Shaping a nanobody against a Leptospira phosphoglucomutase/phosphomannomutase domain

The site on this Leptospira phosphoglucomutase/phosphomannomutase C-terminal domain sets leucines and isoleucines among charged side chains. A binder must cover the nonpolar surface without stripping water from charges it cannot pair. Every structure and outcome below is computed, and none is measured at the bench.

Target sequence: MEGSAGKEKIRKSLESLRTADLLGKKIHQRKIVGVLDYKTQTAKGNASKTAFSGCPSSDVIQVILEGNAKLTIRPSGTEPKIKIYSSFQSLKAPKSKEEIRNLTEGLLSEIRISEEIFLTLAGLS

Starting nanobody: QVQLQESGGGLVEAGGSLRLSCLGSGLFENVFLLGWFRQAPGKEREFVASILLDFGKTNYADSVKGRFTISRDNAKNTVYLQMSSLKPEDTAVYYCAGRLYSLTTVWGQGTQVTVSS

Co-folded model of the target and the binder:
């Protein structure tokens, strides 16, 4: 009962994101270069339908960012809430132990910012 | 570094309209989300509206949806809250808030809106 209102909000948020014009727009430091929609099984930009090979339809949206970074959003299977997954890597090679640490801290900060922007874009923040 | 200044508050009769402005100064390019909050006496501060600056995506509290519109001036560091069909329960101090890429929030000083019945 309480969860049905939350599930409907999540469904509407994913539909809102599905219909948004995302390609070429920037999430923080990185441009969106591809969009994968696992429900409609459509791929836009630098994305390939081979990602859907052997997959059943699911309510998942993934954006591919510059540097092959990825943000993925889906509903939880058991709870009326959303799950977000991030895969980011450095845009430059580190040259020292200190630079490795600094780049790692920078990536973590970028991930948190990018996730907040993506959730806000979905209407969920 | 980022400073926000509200203006446009005042006294208005129920059913009337006001336009609030939030002028950003300093390193405004560090702001990705601008929003309006309000606080009535004795109540907690509540969300009113927001705009995701690079995308133009807006969001509204249910209590103001259809009556309030948030917008930005593309040529200026200014965000507006157009309030219409005002009700006495809209009476509050209205605050502009900016969410920065540092994941910190900057607040304006607030502007009073009073809606008389």
């Amino acid at each position: 009962m309480e969860g049905s209102a939350g599930k409907e909000k999540i469904r509407k948020s994913l539909e809102s994101l599905r219909t948004a014009d995302l390609l070429g727009k920037k999430i923080h430091q990185r441009k969106i270069v591809g969009v994968l929609d696992y429900k409609t099984q459509t791929a836009k930009g630098n994305a390939s339908k081979t990602a859907f090979s052997g997959c059943p339809s699911s309510d998942v949206i993934q954006v591919i960012l510059e540097g092959n970074a990825k943000l993925t959003i889906r509903p939880s299977g058991t709870e009326p809430k959303i799950k977000i997954y991030s895969s980011f890597q450095s845009l430059k090679a580190p040259k020292s132990k200190e630079e490795i640490r600094n780049l790692t801290e920078g990536l973590l900060s970028e991930i948190r910012i990018s996730e907040e922007i993506f959730l806000t874009l979905a209407g969920l923040s | 570094q980022v400073q926000l200044q509200e203006s446009g508050g005042g006294l208005v009769e129920a059913g009337g309209s006001l336009r609030l402005s939030c002028l950003g100064s300093g390193l405004f390019e560090n702001v990705f989300l601008l929003g309006w909050f309000r606080q009535a006496p004795g109540k907690e501060r509540e969300f009113v509206a927001s705009i995701l600056l690079d995308f133009g995506k807006t969001n509204y509290a249910d209590s103001v949806k259809g009556r309030f519109t948030i917008s930005r001036d593309n040529a200026k560091n200014t965000v507006y809250l157009q309030m219409s069909s005002l009700k006495p329960e809209d009476t509050a101090v209205y605050y502009c808030a900016g969410r920065l890429y540092s994941l910190t929030t900057v607040w304006g000083q607030g502007t009073q809106v009073t809606v008389s019945s």

Numbering is sequential along each chain, and all mutations are in the binder. At the start, Phe32 and Leu33 of its CDR1 loop lie against a target helix bearing Glu116, Ile117 and Thr120. In CDR2, Leu52, Phe55 and Lys57 gather around target Leu121. In CDR3, Arg99 forms a salt bridge with target Glu116, while Tyr101 and Leu103 add packing. The best design at any point is called the incumbent.

1. Introduce Leu33Asn and Asp54Asn, and the result is a predicted improvement in binding. Leu33 rests on target Thr120, which Asn33 only grazes. Asp54 in CDR2 has no steady partner, whereas Asn54 brushes target Lys25 and Lys26. Such light contacts do not explain the gain or show which mutation supplies it. Both are carried forward.

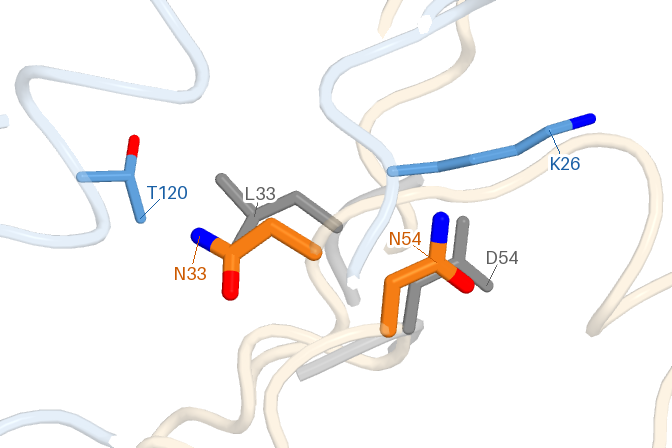
Asp54Asn and Leu33Asn, with old side chains gray, new ones orange, and target Lys26 and Thr120 blue. Dashes in these pictures mark polar contacts in a single prediction; the discussion ignores those that don't recur across predictions.

2. Under Phe55Leu and Tyr101Leu, the modelled interface becomes far weaker. In the incumbent, Phe55 sits among target Leu22, Lys25, Lys26, Ile27, Ile32 and Leu121, and Tyr101 lies against target His28 and Ile117. The variant has no reliable placement and is dropped. Leucine is nonpolar, but may lack the breadth of a ring at one or both sites.

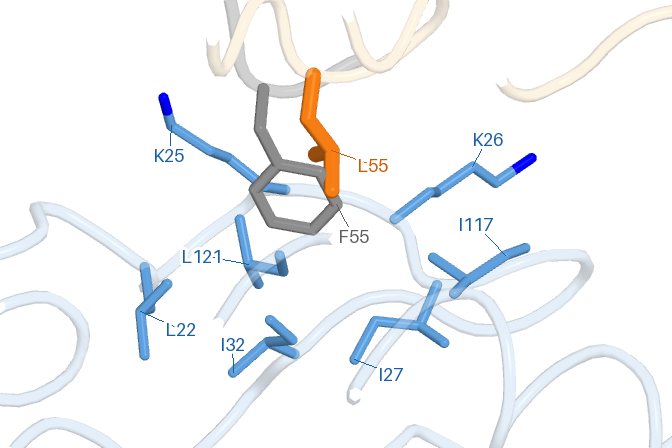
Phe55Leu among target residues including Leu22, Ile27, Ile32 and Leu121.

3. If Leu52Pro and Phe55Trp are applied, predicted binding goes down sharply. Leu52 normally covers target Thr120 and Leu121, but this variant cannot be positioned with confidence. Proline may distort the CDR2 backbone, and tryptophan may overfill the space that phenylalanine occupies. The incumbent stays.

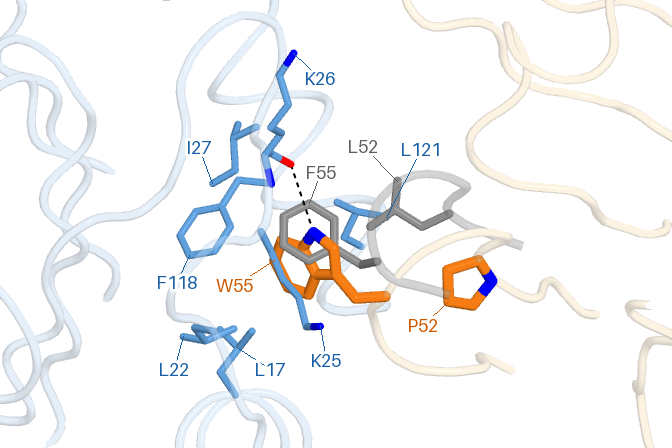
Phe55Trp and Leu52Pro near target Leu17, Leu22, Ile27, Phe118 and Leu121.

4. For Asn33Gly with Lys57Gln, binding is expected to fall steeply. Asn33 makes only glancing contact with target Thr120, while Lys57 leans on target Leu121, presumably through its hydrocarbon stem. No dependable complex emerges, and the pair is discarded. Glycine may loosen CDR1, or the shorter, neutral glutamine may be a poor substitute for lysine.

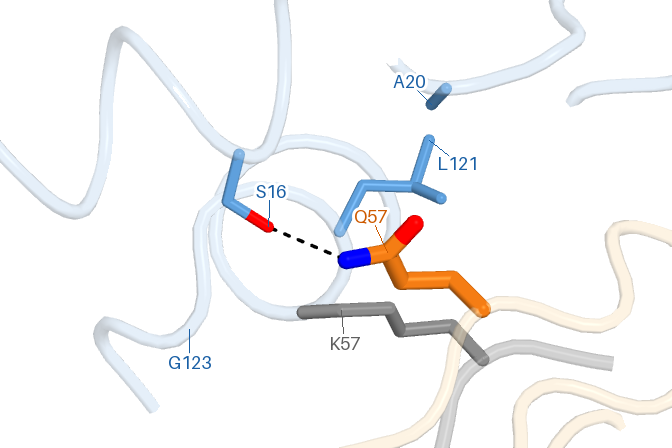
Lys57Gln beside target Ser16, Ala20, Leu121 and Gly123.

5. After Phe55Gln and Lys57Ser, the computed affinity is much lower. Both original side chains help cover target Leu121, and their replacements offer polar groups with less carbon surface. Lost nonpolar packing is a plausible cause, although the variant's own contacts are uncertain. Neither mutation is kept.

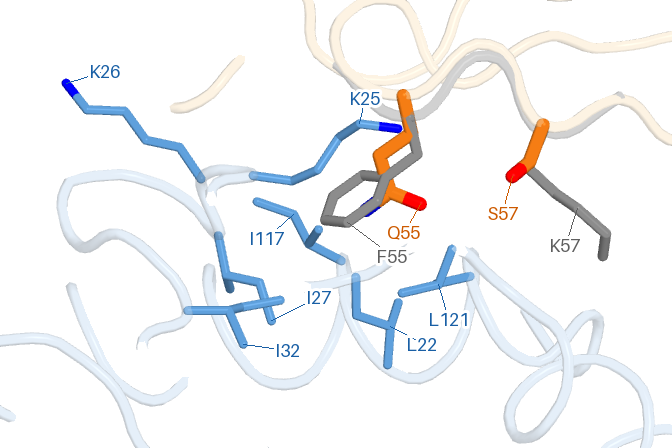
Phe55Gln and Lys57Ser laid onto the incumbent's pose, near target Leu22, Ile27 and Leu121.

6. Leu52Glu with Tyr101Gly, set against the incumbent, leaves a large predicted advantage to the incumbent. One mutation brings a carboxylate toward target Thr120 and Leu121, and the other removes the ring that covers target His28 and Ile117. Either could explain why the variant finds no settled orientation.

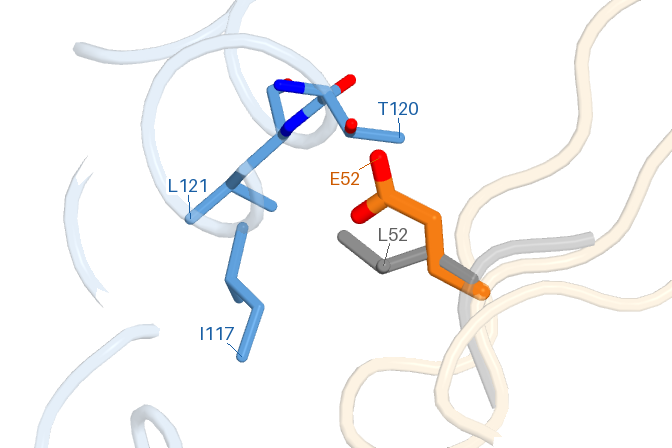
Leu52Glu laid onto the incumbent's pose, with target Ile117, Thr120 and Leu121.

7. Introduce Asn54Ile and Phe55Tyr, and what follows is a steep decline in predicted binding. Isoleucine removes the amide beside target Lys25 and Lys26. Tyrosine keeps the ring but adds a hydroxyl, which may be costly to bury near target Leu22, Ile27 and Ile32. The variant lacks a trustworthy fit and is set aside, with the two effects unresolved.

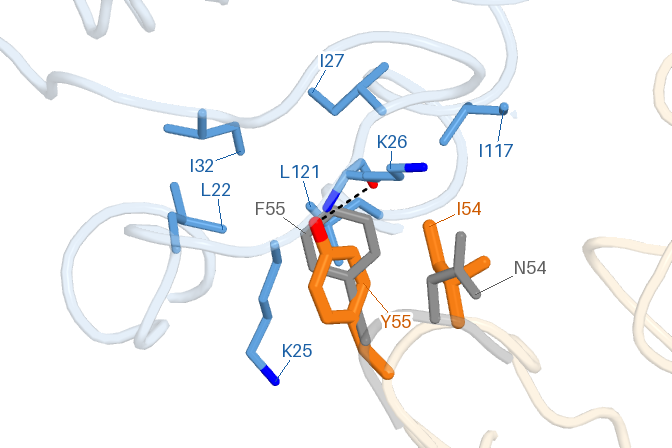
Phe55Tyr and Asn54Ile near target Leu22, Lys25, Lys26, Ile27 and Ile32.

8. Under Leu52Lys and Arg99Lys, the interface is predicted to become much weaker. Lys52 puts a charge where leucine meets target Thr120 and Leu121. Lys99 retains a positive charge but gives up the guanidinium group that pairs with target Glu116. The new contacts cannot be assigned reliably, and the incumbent stands.

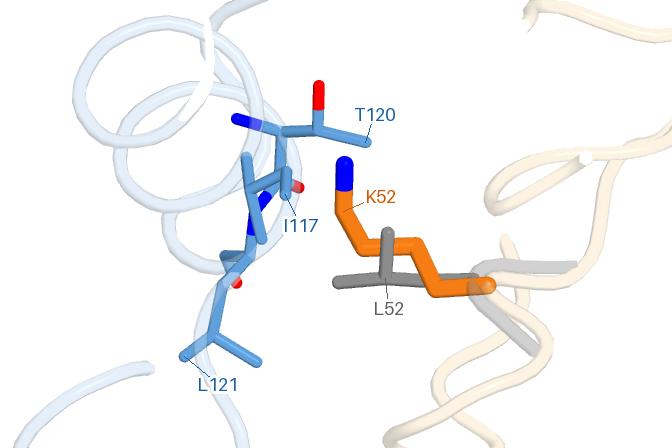
Leu52Lys superimposed on the incumbent's pose, beside target Ile117, Thr120 and Leu121.

9. If Val31Ala and Phe32Tyr are applied, modelled binding goes up. Position 31 in CDR1 has no steady target contact before or after. Phe32 touches target Glu116 and Ile117, whereas Tyr32 keeps only Ile117. Elsewhere, binder Asn54 gains a hydrogen bond to the backbone of target Lys26, and binder Arg99 loses its salt bridge. A small reseating of the nanobody may therefore underlie the gain. This variant becomes the incumbent.

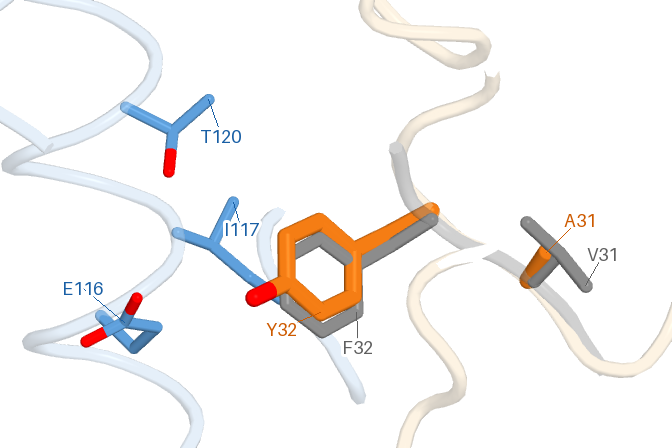
Phe32Tyr and Val31Ala with target Glu116, Ile117 and Thr120.

10. For Tyr32Phe with Asn33Lys, binding is expected to hold about level. The restored phenylalanine reaches target Ile113 and Glu116 as well as Ile117. Where Asn33 skims target Thr120, Lys33 forms a salt bridge with target Glu116 and hydrogen bonds to target Thr120 and Ser125. Other contacts appear too, but binder Phe55, Tyr101 and Leu103 lose their packing against target Leu22, Ile117 and Glu116, respectively. Gains and losses seem to cancel, and the incumbent is retained.

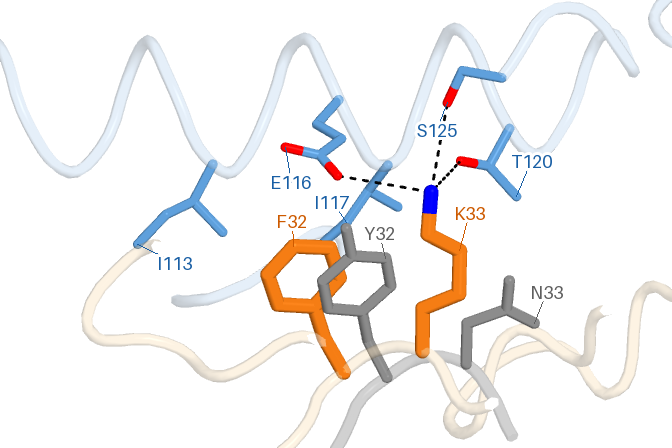
Tyr32Phe and Asn33Lys with target Ile113, Glu116, Ile117, Thr120 and Ser125.

11. After Leu52Phe and Phe55Gly, the predicted affinity is far lower. Glycine vacates the space among target Leu22, Ile27 and Ile32. A ring at binder position 52 apparently cannot compensate, and may itself crowd target Thr120 and Leu121. No convincing arrangement results, so the variant is dropped.

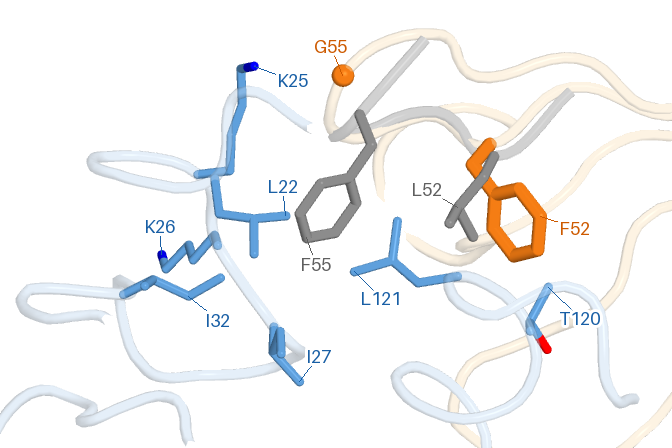
Phe55Gly and Leu52Phe laid onto the incumbent's pose, near target Ile27, Thr120 and Leu121.

12. Leu52Val with Arg99Lys, compared with the incumbent, gives the predicted advantage to the variant. The smaller valine preserves packing against target Thr120 and Leu121. Arg99 by now only grazes target Glu116, whereas Lys99 hydrogen bonds to the backbone of target Ser125. Binder Asn33 also settles onto target Thr120, and binder Lys57 gains packing and a hydrogen bond at target Ser16, perhaps because valine permits a closer approach. Both mutations are kept. Since variant 8 shares Arg99Lys, Lys52 is the likelier liability there, although the backgrounds differ.

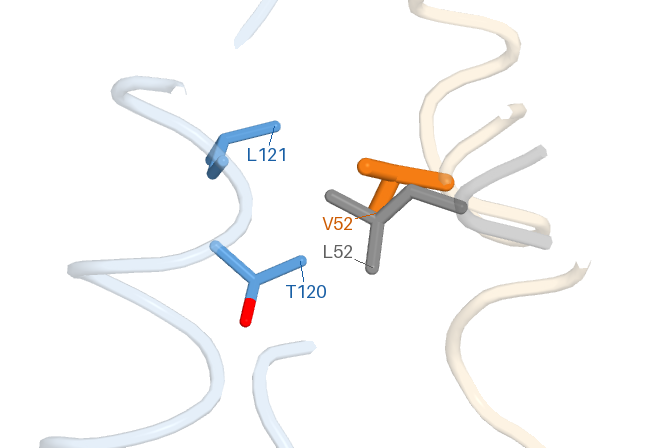
Leu52Val beside target Thr120 and Leu121.

13. Introduce Val52Glu and Leu103Val, and the prediction is a large decline in binding. Glutamate again brings charge toward target Leu121. Leu103 lies across target Arg112, Ile113 and Glu116, a stretch of helix that the shorter valine may fail to reach. The variant's placement is uncertain, and the incumbent remains.

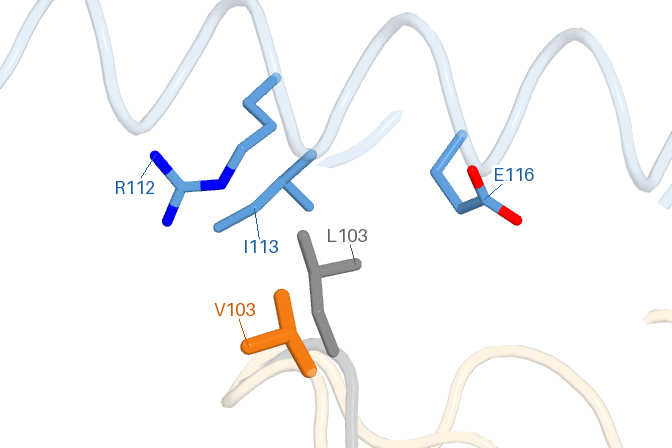
Leu103Val laid onto the incumbent's pose, with target Arg112, Ile113 and Glu116.

14. Under Tyr32Arg and Val52Gly, the computed interface becomes far weaker. In the incumbent, Tyr32 covers target Ile117 and Thr120, and Val52 continues that cover onto target Leu121. Exchanging a ring for a flexible cation while deleting the valine side chain probably exposes this helix face. The variant has no well-defined fit and is not kept.

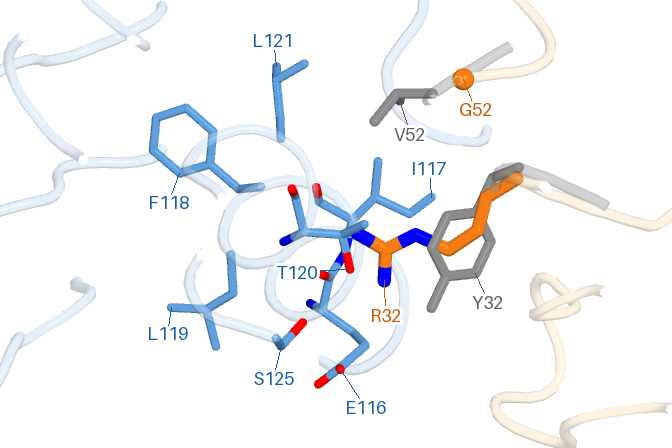
Tyr32Arg and Val52Gly superimposed on the incumbent's pose, along target Glu116 to Leu121 and Ser125.

15. If Asn33Lys and Asn54Val are applied, predicted binding goes far down. Asn33 rests on target Thr120, and Asn54 hydrogen bonds to the backbone of target Lys26, as a valine side chain cannot. No credible complex forms, and the incumbent stays. Lys33 is tolerated in variant 10, so suspicion falls on Val54, though the surrounding sequence has changed.

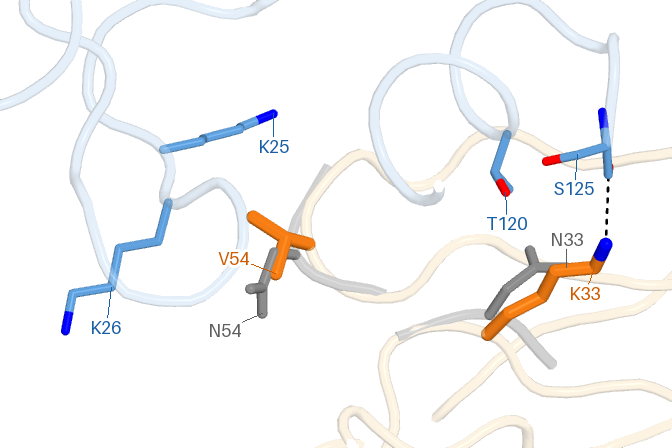
Asn33Lys and Asn54Val with target Lys25, Lys26, Thr120 and Ser125.

16. For Val52Asp with Leu103Glu, binding is expected to fall sharply. Both mutations replace nonpolar packing with carboxylates. Asp52 would face target Leu121, and Glu103 may be repelled by target Glu116 despite the nearby Arg112. The variant cannot be placed securely and is discarded.

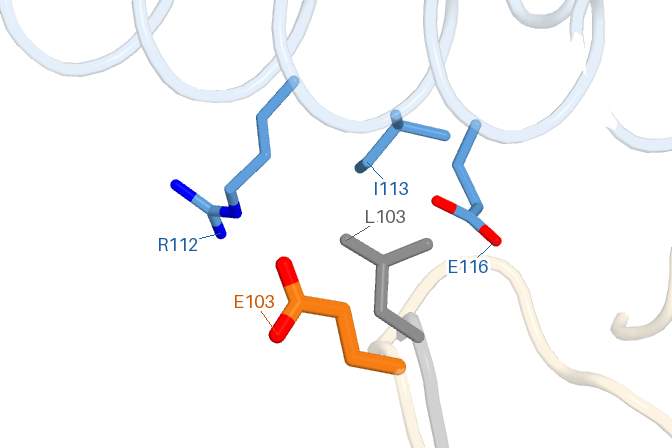
Leu103Glu laid onto the incumbent's pose, beside target Arg112, Ile113 and Glu116.

The best design overall is variant 12, which carries Val31Ala, Phe32Tyr, Leu33Asn, Leu52Val, Asp54Asn and Arg99Lys. It is predicted to bind far better than the starting nanobody, although confidence in its interface is only moderate.

Final sequence: QVQLQESGGGLVEAGGSLRLSCLGSGLFENAYNLGWFRQAPGKEREFVASIVLNFGKTNYADSVKGRFTISRDNAKNTVYLQMSSLKPEDTAVYYCAGKLYSLTTVWGQGTQVTVSS

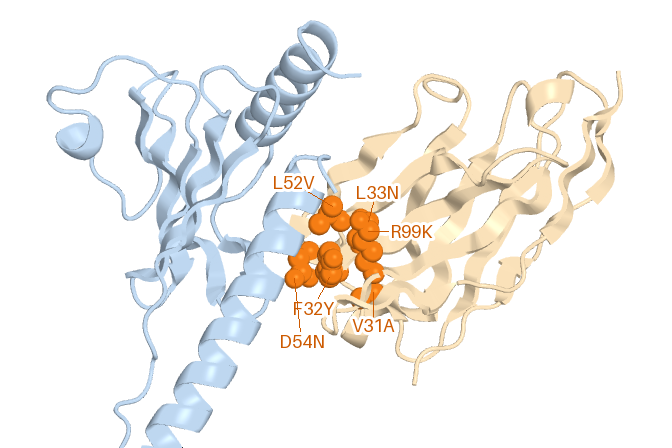
The whole final complex, with the target pale blue, the binder pale orange, and side chains that differ from the start as orange spheres.

For this target, the predictions favor a nonpolar centre built on CDR2: phenylalanine at binder position 55 among target Leu22, Ile27, Ile32 and Leu121, a modest aliphatic side chain such as valine or leucine at 52, and lysine at 57. Aromatic rings at binder positions 32 and 101 cover target Ile117, and leucine at 103 extends the packing along the helix. Around this centre they favor hydrogen bonds to the target backbone, from binder Asn54 and Lys99. Binder position 33 accepts some variety, and a salt bridge to target Glu116 appears dispensable.

The predictions disfavor every tested variant that replaces binder Phe55, even with another aromatic residue, puts a charge, proline, glycine or phenylalanine at 52, makes 54 aliphatic, or replaces Lys57, Tyr101 or Leu103. Because all mutations come in pairs, these preferences are inferences, best supported at positions 52 and 55, where the pattern recurs with several different partners.